# Designing a minibinder against a DUF1997 protein

The target is a DUF1997 domain-containing protein from Planctomycetota. Its binding site combines a hydrophobic loop, a largely nonpolar helical surface and the edge of nearby strands. The binder is a helical miniprotein of 87 residues.

Target sequence: MRRRPPRNHRPSPTTRIEGSDQSPPSFAYDLRFMSNHEPFNGIEILKASPRRVHEFLVNLEELVKIVPGLVKSERTSDDTVKTTVRPGFSFIRTNLKQDFTLVEHVPHERVIIDVHAKGIGTAFSVKSTMDLSPHEDGESTKLQWEAEIMKMTGLVAALGTTIIRSAADQVIKQGFEAMRIAIDEQEDKTSA

Starting binder: MSVPQKVRMLMQYLKDQAGPEDRGVVAQMTREVEEAIEEYPDDPEKLAEAVLRVLIKLKDRLKEPQTANALVIVVLNVGTLLEEARQ

Here is the predicted structure of the unmutated complex.
């Protein structure tokens, strides 16, 4: 004989205009997140031609080497690399698995990469679009990027889009800085 | 290493990574996590749950991307501790 909460939820009575009586379940926040995707964007100036930048971006095996906390990576197809990342300390075995997929590329002009990550009861997906154009006389590249979080569930969803967008901003900026450094190192070697 | 010790290591990481504008909020998080450790020293599941509540309660006071990124890492690792405690 189940105790029904004595809250007068029907109060409401028939004339109650309480469209707000219907609160969604707590996990419905994950569903509402999907309807609220706002892209990130930014611009980077890279010290290499659009051709060289494009070559770096489409080489996923090399690209993923800039990922912080990378434990291992494996090419699984012409367009896909899987990674394992371990953030934090060695005595907590937190693993995130990531799939990097080269979705589309237009030589010297555009690269689109999807990243799907999962682990610890959480998952998220990001689509990154990178448009390349010559900067100045073509010795540099203007990279215009846009990133969109396509899905987010579990613990990361509990942190909310504000925190995740702020963390993503940091990670993306660090990633493009690491990419610039890697490209500059390659240019120094090949200019001999 | 005990779960309280692991939690302290995670909070030290967050403190080390925090941007200057967030050091006060991270200090408050650390104090409240220590209170959780004092309350649940021998209950890893309740400790991990309490730590997550502290971090989620204070997350929106953070202002810097560096700190937000470190918080994500800490939360994922506390989530691992919680999964391990629930077995």
């Amino acid at each position: 004989m189940r105790r029904r909460p004595p809250r007068n939820h029907r109060p409401s009575p028939t004339t109650r205009i309480e469209g707000s009586d219907q609160s969604p379940p707590s996990f419905a926040y994950d569903l509402r997140f999907m309807s609220n995707h706002e892209p990130f964007n930014g611009i980077e100036i890279l010290k290499a031609s659009p051709r060289r930048v494009h070559e770096f971006l489409v080489n996923l095996e090399e690209l993923v080497k800039i990922v912080p906390g990378l434990v291992k990576s494996e090419r699984t197809s012409d367009d896909t690399v899987k990674t394992t990342v371990r953030p934090g300390f060695s005595f907590i075995r937190t693993n995130l698995k990531q799939d990097f997929t080269l979705v589309e590329h237009v030589p010297h002009e555009r690269v689109i990469i999807d990243v799907h990550a999962k682990g610890i009861g959480t998952a998220f997906s990001v689509k990154s679009t990178m448009d390349l154009s010559p900067h100045e006389d073509g010795e540099s590249t203007k990279l215009q990027w846009e990133a969109e979080i396509m899905k987010m569930t579990g613990l990361v969803a509990a942190l909310g889009t504000t925190i995740i967008r702020s963390a993503a901003d940091q990670v993306i900026k660090q990633g493009f800085e690491a990419m610039r450094i890697a490209i500059d190192e390659q240019e120094d070697k090949t200019s001999a | 290493m005990s779960v309280p010790q692991k939690v302290r290591m995670l909070m030290q990481y967050l403190k080390d990574q925090a941007g200057p504008e967030d050091r006060g909020v991270v200090a408050q998080m650390t104090r409240e996590v220590e209170e959780a450790i004092e309350e649940y020293p021998d209950d890893p599941e309740k400790l991990a749950e309490a730590v997550l509540r502290v971090l989620i309660k204070l997350k929106d006071r953070l202002k810097e991307p560096q700190t937000a990124n470190a918080l994500v890492i800490v939360v994922l690792n506390v989530g691992t501790l919680l999964e391990e405690a629930r077995q």

All structures and binding effects here are computed estimates that await experimental testing.

Binder helix 1 lies against the target loop carrying F89, F91 and I92. Binder helix 4 runs from target Q170 past I163 and L159 to that same loop, while helix 3 also reaches L159 and I163. Each trial mutates the working design, the best binder so far, and is compared with it. Mutations always refer to the binder.

## The target loop and the helical surface

Trial 1 is K6F/L62I/A68F. Binder K6 rests on target F91 and I92, L62 on I163, and A68 on I163, S166 and A167. Predicted affinity falls far below that of the working design. F6 moves to target R93, I62 has no stable partner, and F68 loses A167. Bulky rings may fit poorly at these positions, but the three effects cannot be separated.

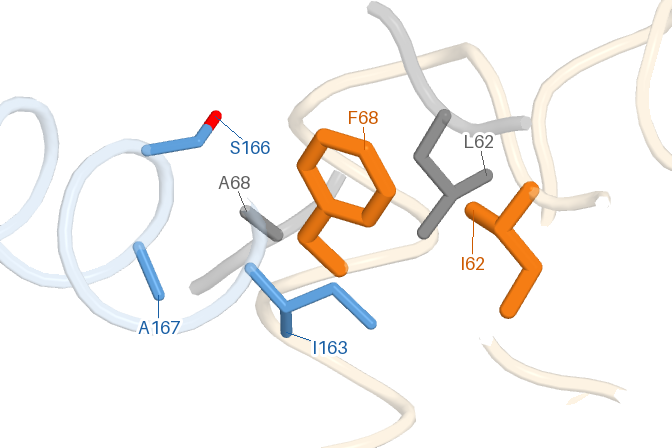
A68F and L62I near target I163, S166 and A167, with old side chains gray, new ones orange and target residues blue. Throughout, dashed lines are the polar contacts of just the one model drawn; the description keeps to bonds found in a majority of the models.

Trial 2, K6Y, changes only the helix 1 lysine lying against target F91 and I92. The binder likely ranks below the working design. Y6 keeps F91 and hydrogen-bonds to the R93 backbone, but leaves I92, and binder L10 loses target F89 and I92. The new bond apparently does not repay the lost hydrophobic packing.

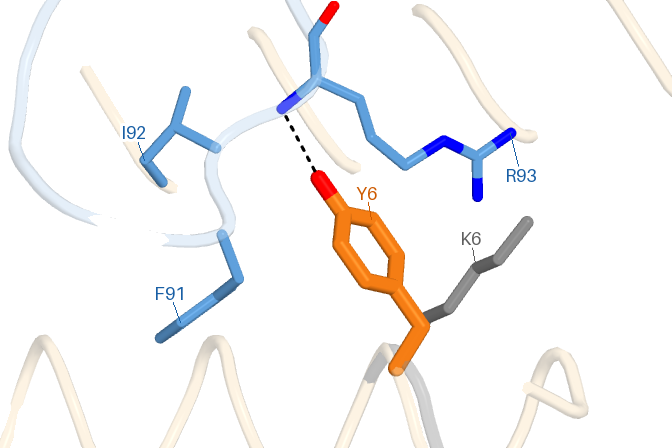
K6Y with target F91, I92 and R93, the old binder superposed on the new pose.

Trial 3, V72W, replaces a helix 4 valine that touches target L159. The predicted hold on the target becomes looser. W72 keeps L159 and also reaches F124, so the contacts alone do not explain the decline; the indole may be too large to sit comfortably.

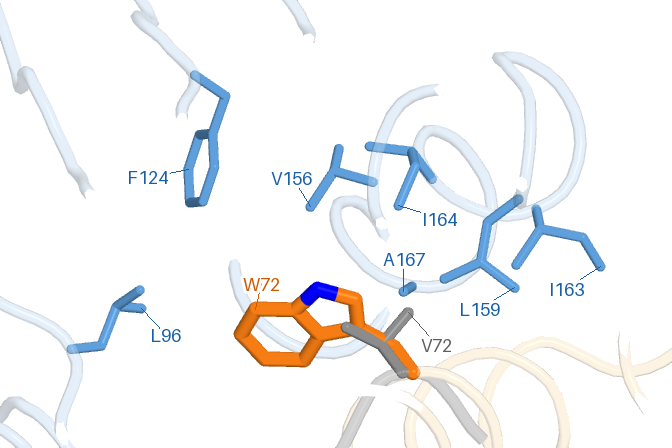
V72W among target residues including F124, V156, L159 and I163.

Trial 4 is M1E/P65D/Q66E. Binder M1 contacts target F91, P65 lies against Q170, and Q66 only grazes Q170. The variant is predicted to bind about as strongly as the working design and is not kept. E1 leaves F91 and E66 stays peripheral. D65 hydrogen-bonds to target S166 but sits near the negatively charged D169, so attraction and repulsion may cancel.

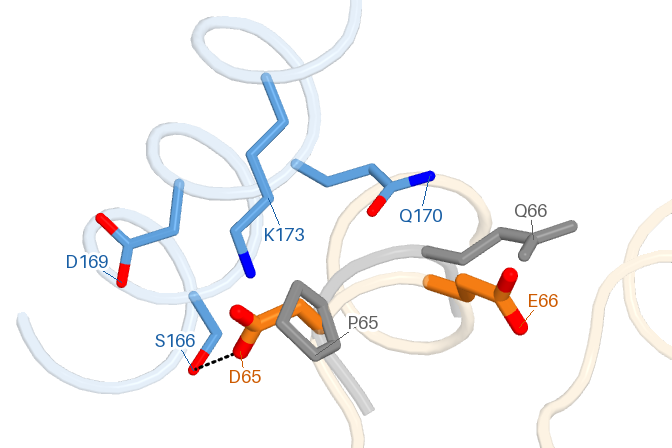
P65D and Q66E beside target S166, D169, Q170 and K173.

Trial 5, N69L, alters a helix 4 asparagine facing target A167 and Q170. Predicted affinity improves, and this variant becomes the working design. L69 keeps both partners and adds V171, while binder L76 gains target V156. Leucine probably suits this nonpolar patch because it covers more of it without burying a polar amide.

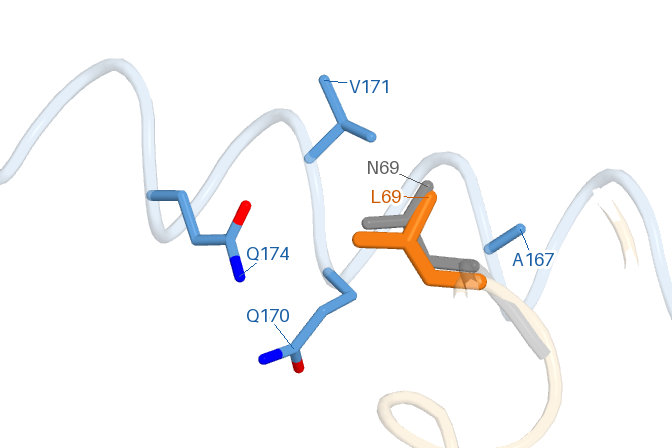
N69L against target A167, Q170, V171 and Q174.

Trial 6 is K6Y/K59I/Q66F. Binder K6 touches target F91 and I92, and Q66 skims Q170. K59, on helix 3, lies along L159 and I163 and hydrogen-bonds to the L159 backbone. The binder likely ranks far below the working design. F66 gains contact with Q170, but the pose shifts, I59 cannot make the backbone bond, and Y6 again accompanies the loss of L10's loop contacts. Both losses plausibly contribute.

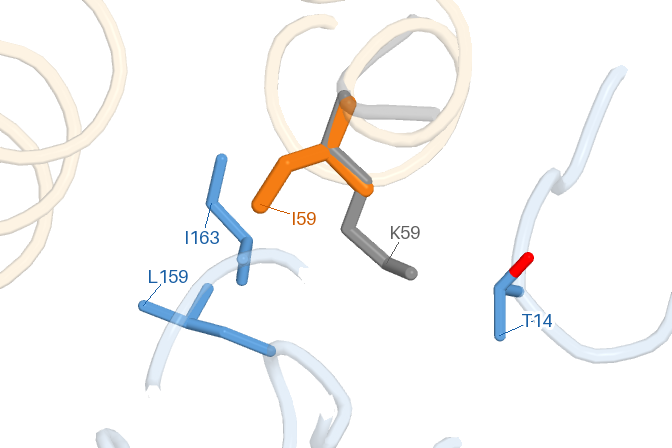
K59I near target T14, L159 and I163, the old binder superposed on the new pose.

## Helix 4 and the rim of the interface

Trial 7 is L62M/L76M/L81I. These binder leucines contact, respectively, target I163, the pair I120 and V156, and I92. The modelled hold stays about as it was, and the working design stands. M62 only brushes I163, M76 trades I120 for P87, and I81 keeps I92. Exchanging hydrophobic residues of similar size seems to be tolerated here.

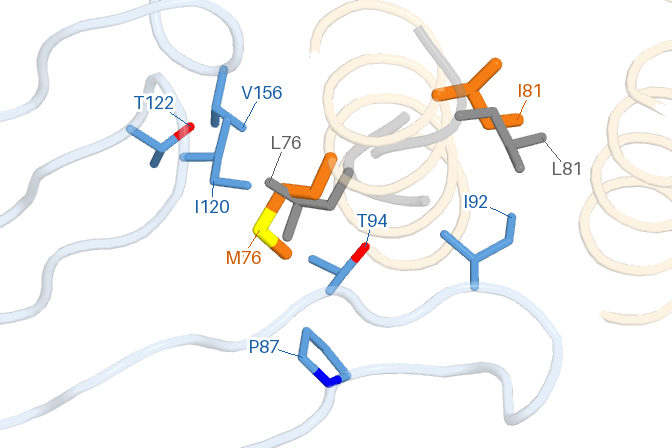
L76M and L81I with target P87, I92, I120 and V156.

Trial 8, N77K, changes a helix 4 asparagine that touches target F89 and I92 and hydrogen-bonds to T94 and the P87 backbone. The variant is expected to bind less strongly than the working design. K77 bonds to the P87 and I92 backbones but not to T94. Binder T80 also loses its packing against T94, and E83 its bond to the target G121 backbone. In these surroundings, the longer side chain may cost its neighbors more than it gains.

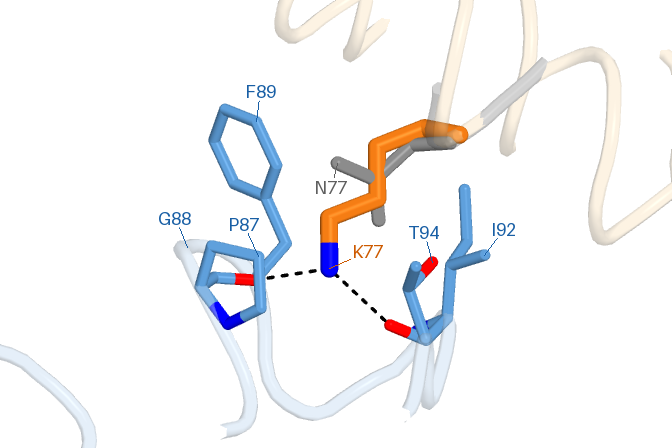
N77K beside target P87, G88, F89, I92 and T94.

Trial 9, E64S, shortens a binder loop residue at the fringe of target S166. Predicted affinity is essentially unchanged, and the mutation is not kept. S64 is just as marginal, which suggests that this position contributes little.

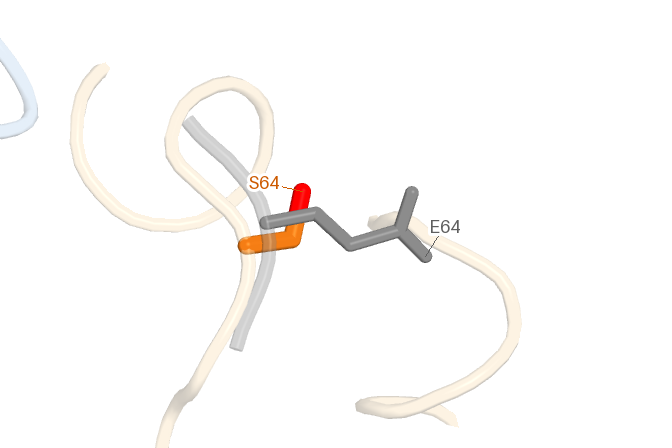
E64S, with no target residue near enough to be drawn.

Trial 10, M1P, replaces the binder's first residue, which leans on target F91. The binder likely ranks alongside the working design, which is retained. P1 hardly reaches F91. As trial 4 also suggests, this terminal contact appears dispensable.

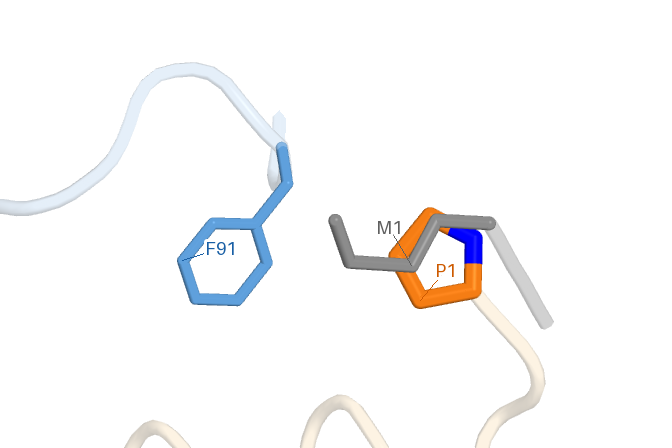
M1P next to target F91.

Trial 11, I73A, trims a helix 4 residue in light contact with target P87 and G88. The computed hold remains about the same, so the working design keeps isoleucine. A73 still grazes P87, although binder L76 loses target V156. The larger side chain probably adds little at this stage.

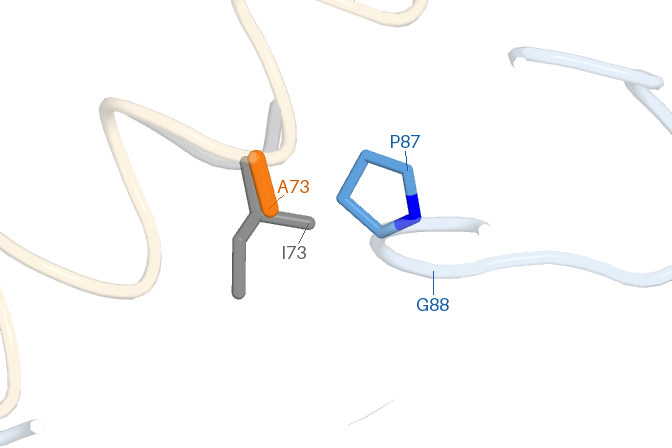
I73A near target P87 and G88.

Trial 12, L76N, puts a polar group in place of the leucine touching target I120 and V156. The variant is predicted to bind less strongly than the working design. N76 leaves V156 and scarcely reaches I120, and new contacts from binder L52 and R53 to target F27 evidently do not compensate. An amide is probably a poor match for these nonpolar neighbors.

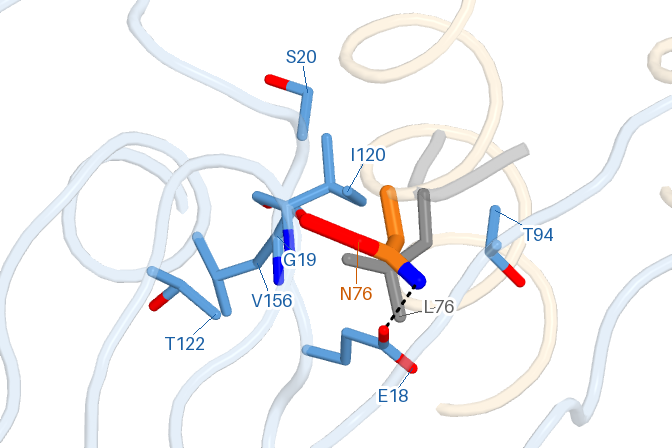
L76N among target residues including T94, I120, T122 and V156.

## The loop backbone and the L155–L159 patch

Trial 13 is L10I/V75A/N77K. Binder L10 contacts target F89 and I92, and V75 contacts L155 and L159. N77 sits against the loop, bonded to T94 and the P87 backbone. Predicted affinity improves, and all three mutations enter the working design. I10 and A75 keep their partners, while K77 now hydrogen-bonds to the target backbone at P87, F89 and I92. Binder E83 keeps its bond to target G121.

Lysine's amino group is well suited to backbone carbonyls, yet N77K alone lowers predicted binding in trial 8. The smaller A75 or the reshaped I10 may let the binder settle so that lysine fits. The gain can be credited only to the combination.

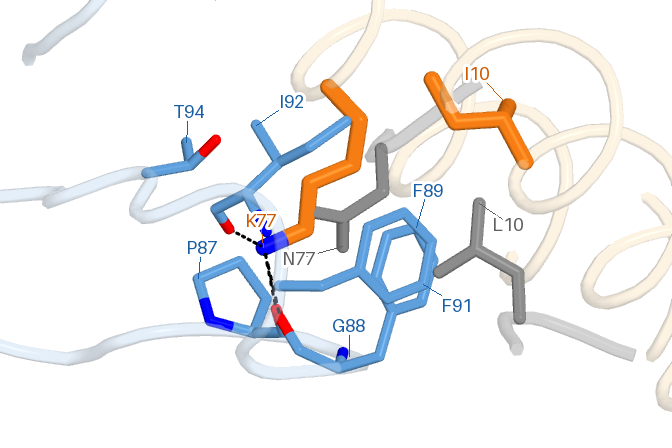
N77K and L10I with target P87, F89, F91, I92 and T94.

Trial 14, L71W, enlarges a helix 4 leucine that now rests on target I163. The binder likely ranks far below the working design. W71 touches both L159 and I163, but binder V72 loses L159, A75 loses L155, and E83 loses its G121 bond. The ring seems to wedge neighboring residues away from the target.

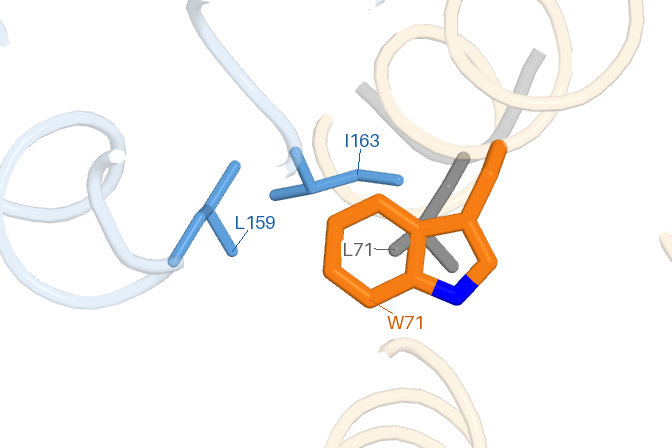
L71W against target L159 and I163.

Trial 15 is I10L/A75D/L81A. Binder I10 touches target F89 and I92, A75 faces L155 and L159, and L81 touches I92. The predicted hold is far looser. No reliable bound arrangement emerges, so new contacts cannot be assigned. Placing a charge against two leucines is a plausible cause, though shortening L81 or restoring L10 beside K77 could also matter.

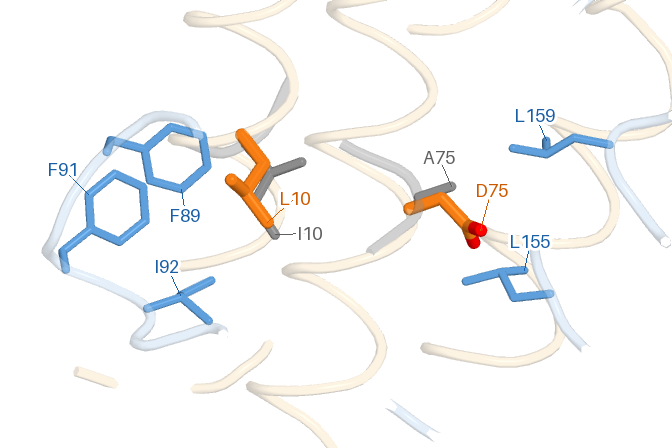
A75D and I10L near target F89, I92, L155 and L159, the variant superposed on the earlier design's pose.

Trial 16 is I56L/A68I/K77M. Binder I56 skims target A158, A68 contacts I163, S166 and A167, and K77 bonds to the loop backbone. The variant is expected to bind about as strongly as the working design and is not adopted. L56 engages A158 and L159, I68 loses A167, and M77 lies against G88, F89 and I92 without hydrogen bonds. Added nonpolar contact may offset the lost bonds, so lysine is not the only workable choice.

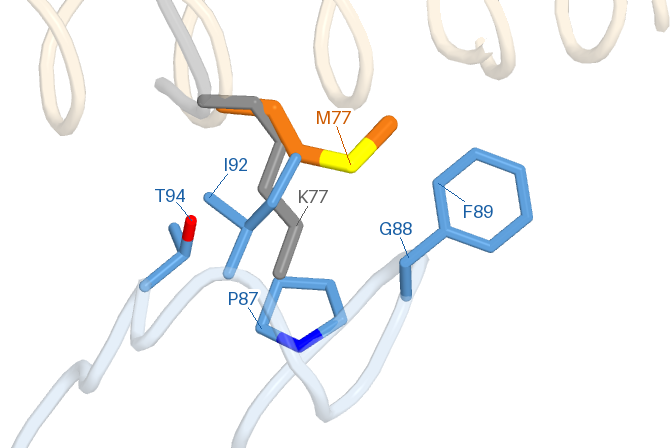
K77M beside target P87, G88, F89, I92 and T94.

Trial 17 is I10M/L76F/K77N. Binder I10 contacts target F89 and I92, and K77 bonds to the loop backbone. L76 now only brushes its neighbors, including target I120 and L155. Predicted affinity declines from that of the working design. M10 adds F91 and F76 meets L155 and V156, while N77 regains the T94 bond but keeps only P87 among its backbone partners. Binder A75 loses target L155, and E83 its G121 bond. Crowding by F76 or reduced bonding to the loop could be responsible.

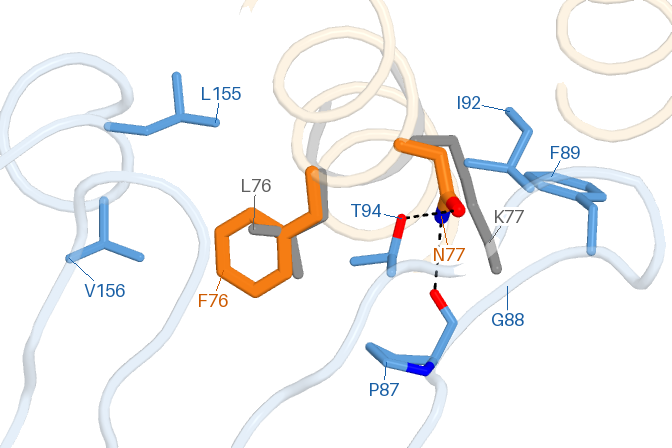
K77N and L76F with target P87, F89, I92, T94, L155 and V156, the old binder superposed on the new pose.

## The complete interface

The best design overall comes from trial 13 and carries L10I/N69L/V75A/N77K. It is predicted to bind far better than the starting design, and its interface is modelled with confidence.

Final binder: MSVPQKVRMIMQYLKDQAGPEDRGVVAQMTREVEEAIEEYPDDPEKLAEAVLRVLIKLKDRLKEPQTALALVIVALKVGTLLEEARQ

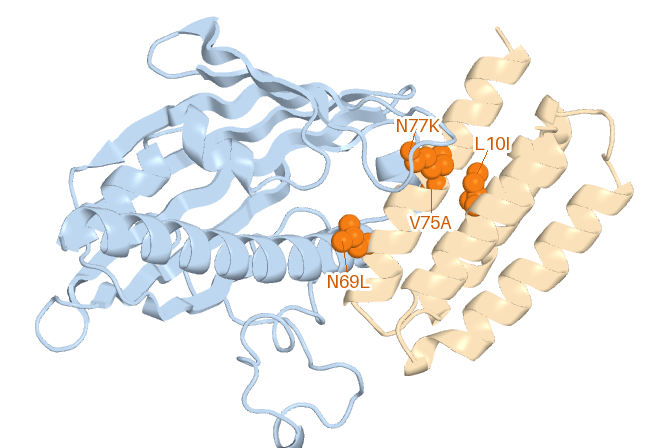
The final complex, with the target pale blue, the binder pale orange and side chains that differ from the start shown as orange spheres.

Along the target's helical surface, the predictions favor nonpolar side chains of modest size. The clearest single gain is leucine at binder position 69, against target A167, Q170 and V171. Binder A68, L71, V72 and A75 cover the surface around target L155, L159 and I163, with K59 adding a backbone hydrogen bond. Position 76 does best with leucine or a similar residue such as methionine.

At the target loop, the predictions favor keeping F89, F91 and I92 covered by binder K6, M9, I10, Y13 and L81. Lysine at 77 is favored when accompanied by I10 and A75, though not on its own, and binder T80 and E83 add hydrogen bonds to target T94 and G121. Binder positions 1, 64 and 73 appear tolerant.

The predictions argue against aromatic residues at binder position 6, tryptophan at 71 or 72, asparagine at 76 and, less directly, a charge at 75. A mutation that gains a contact of its own can still lower predicted binding, often while its neighbors lose theirs.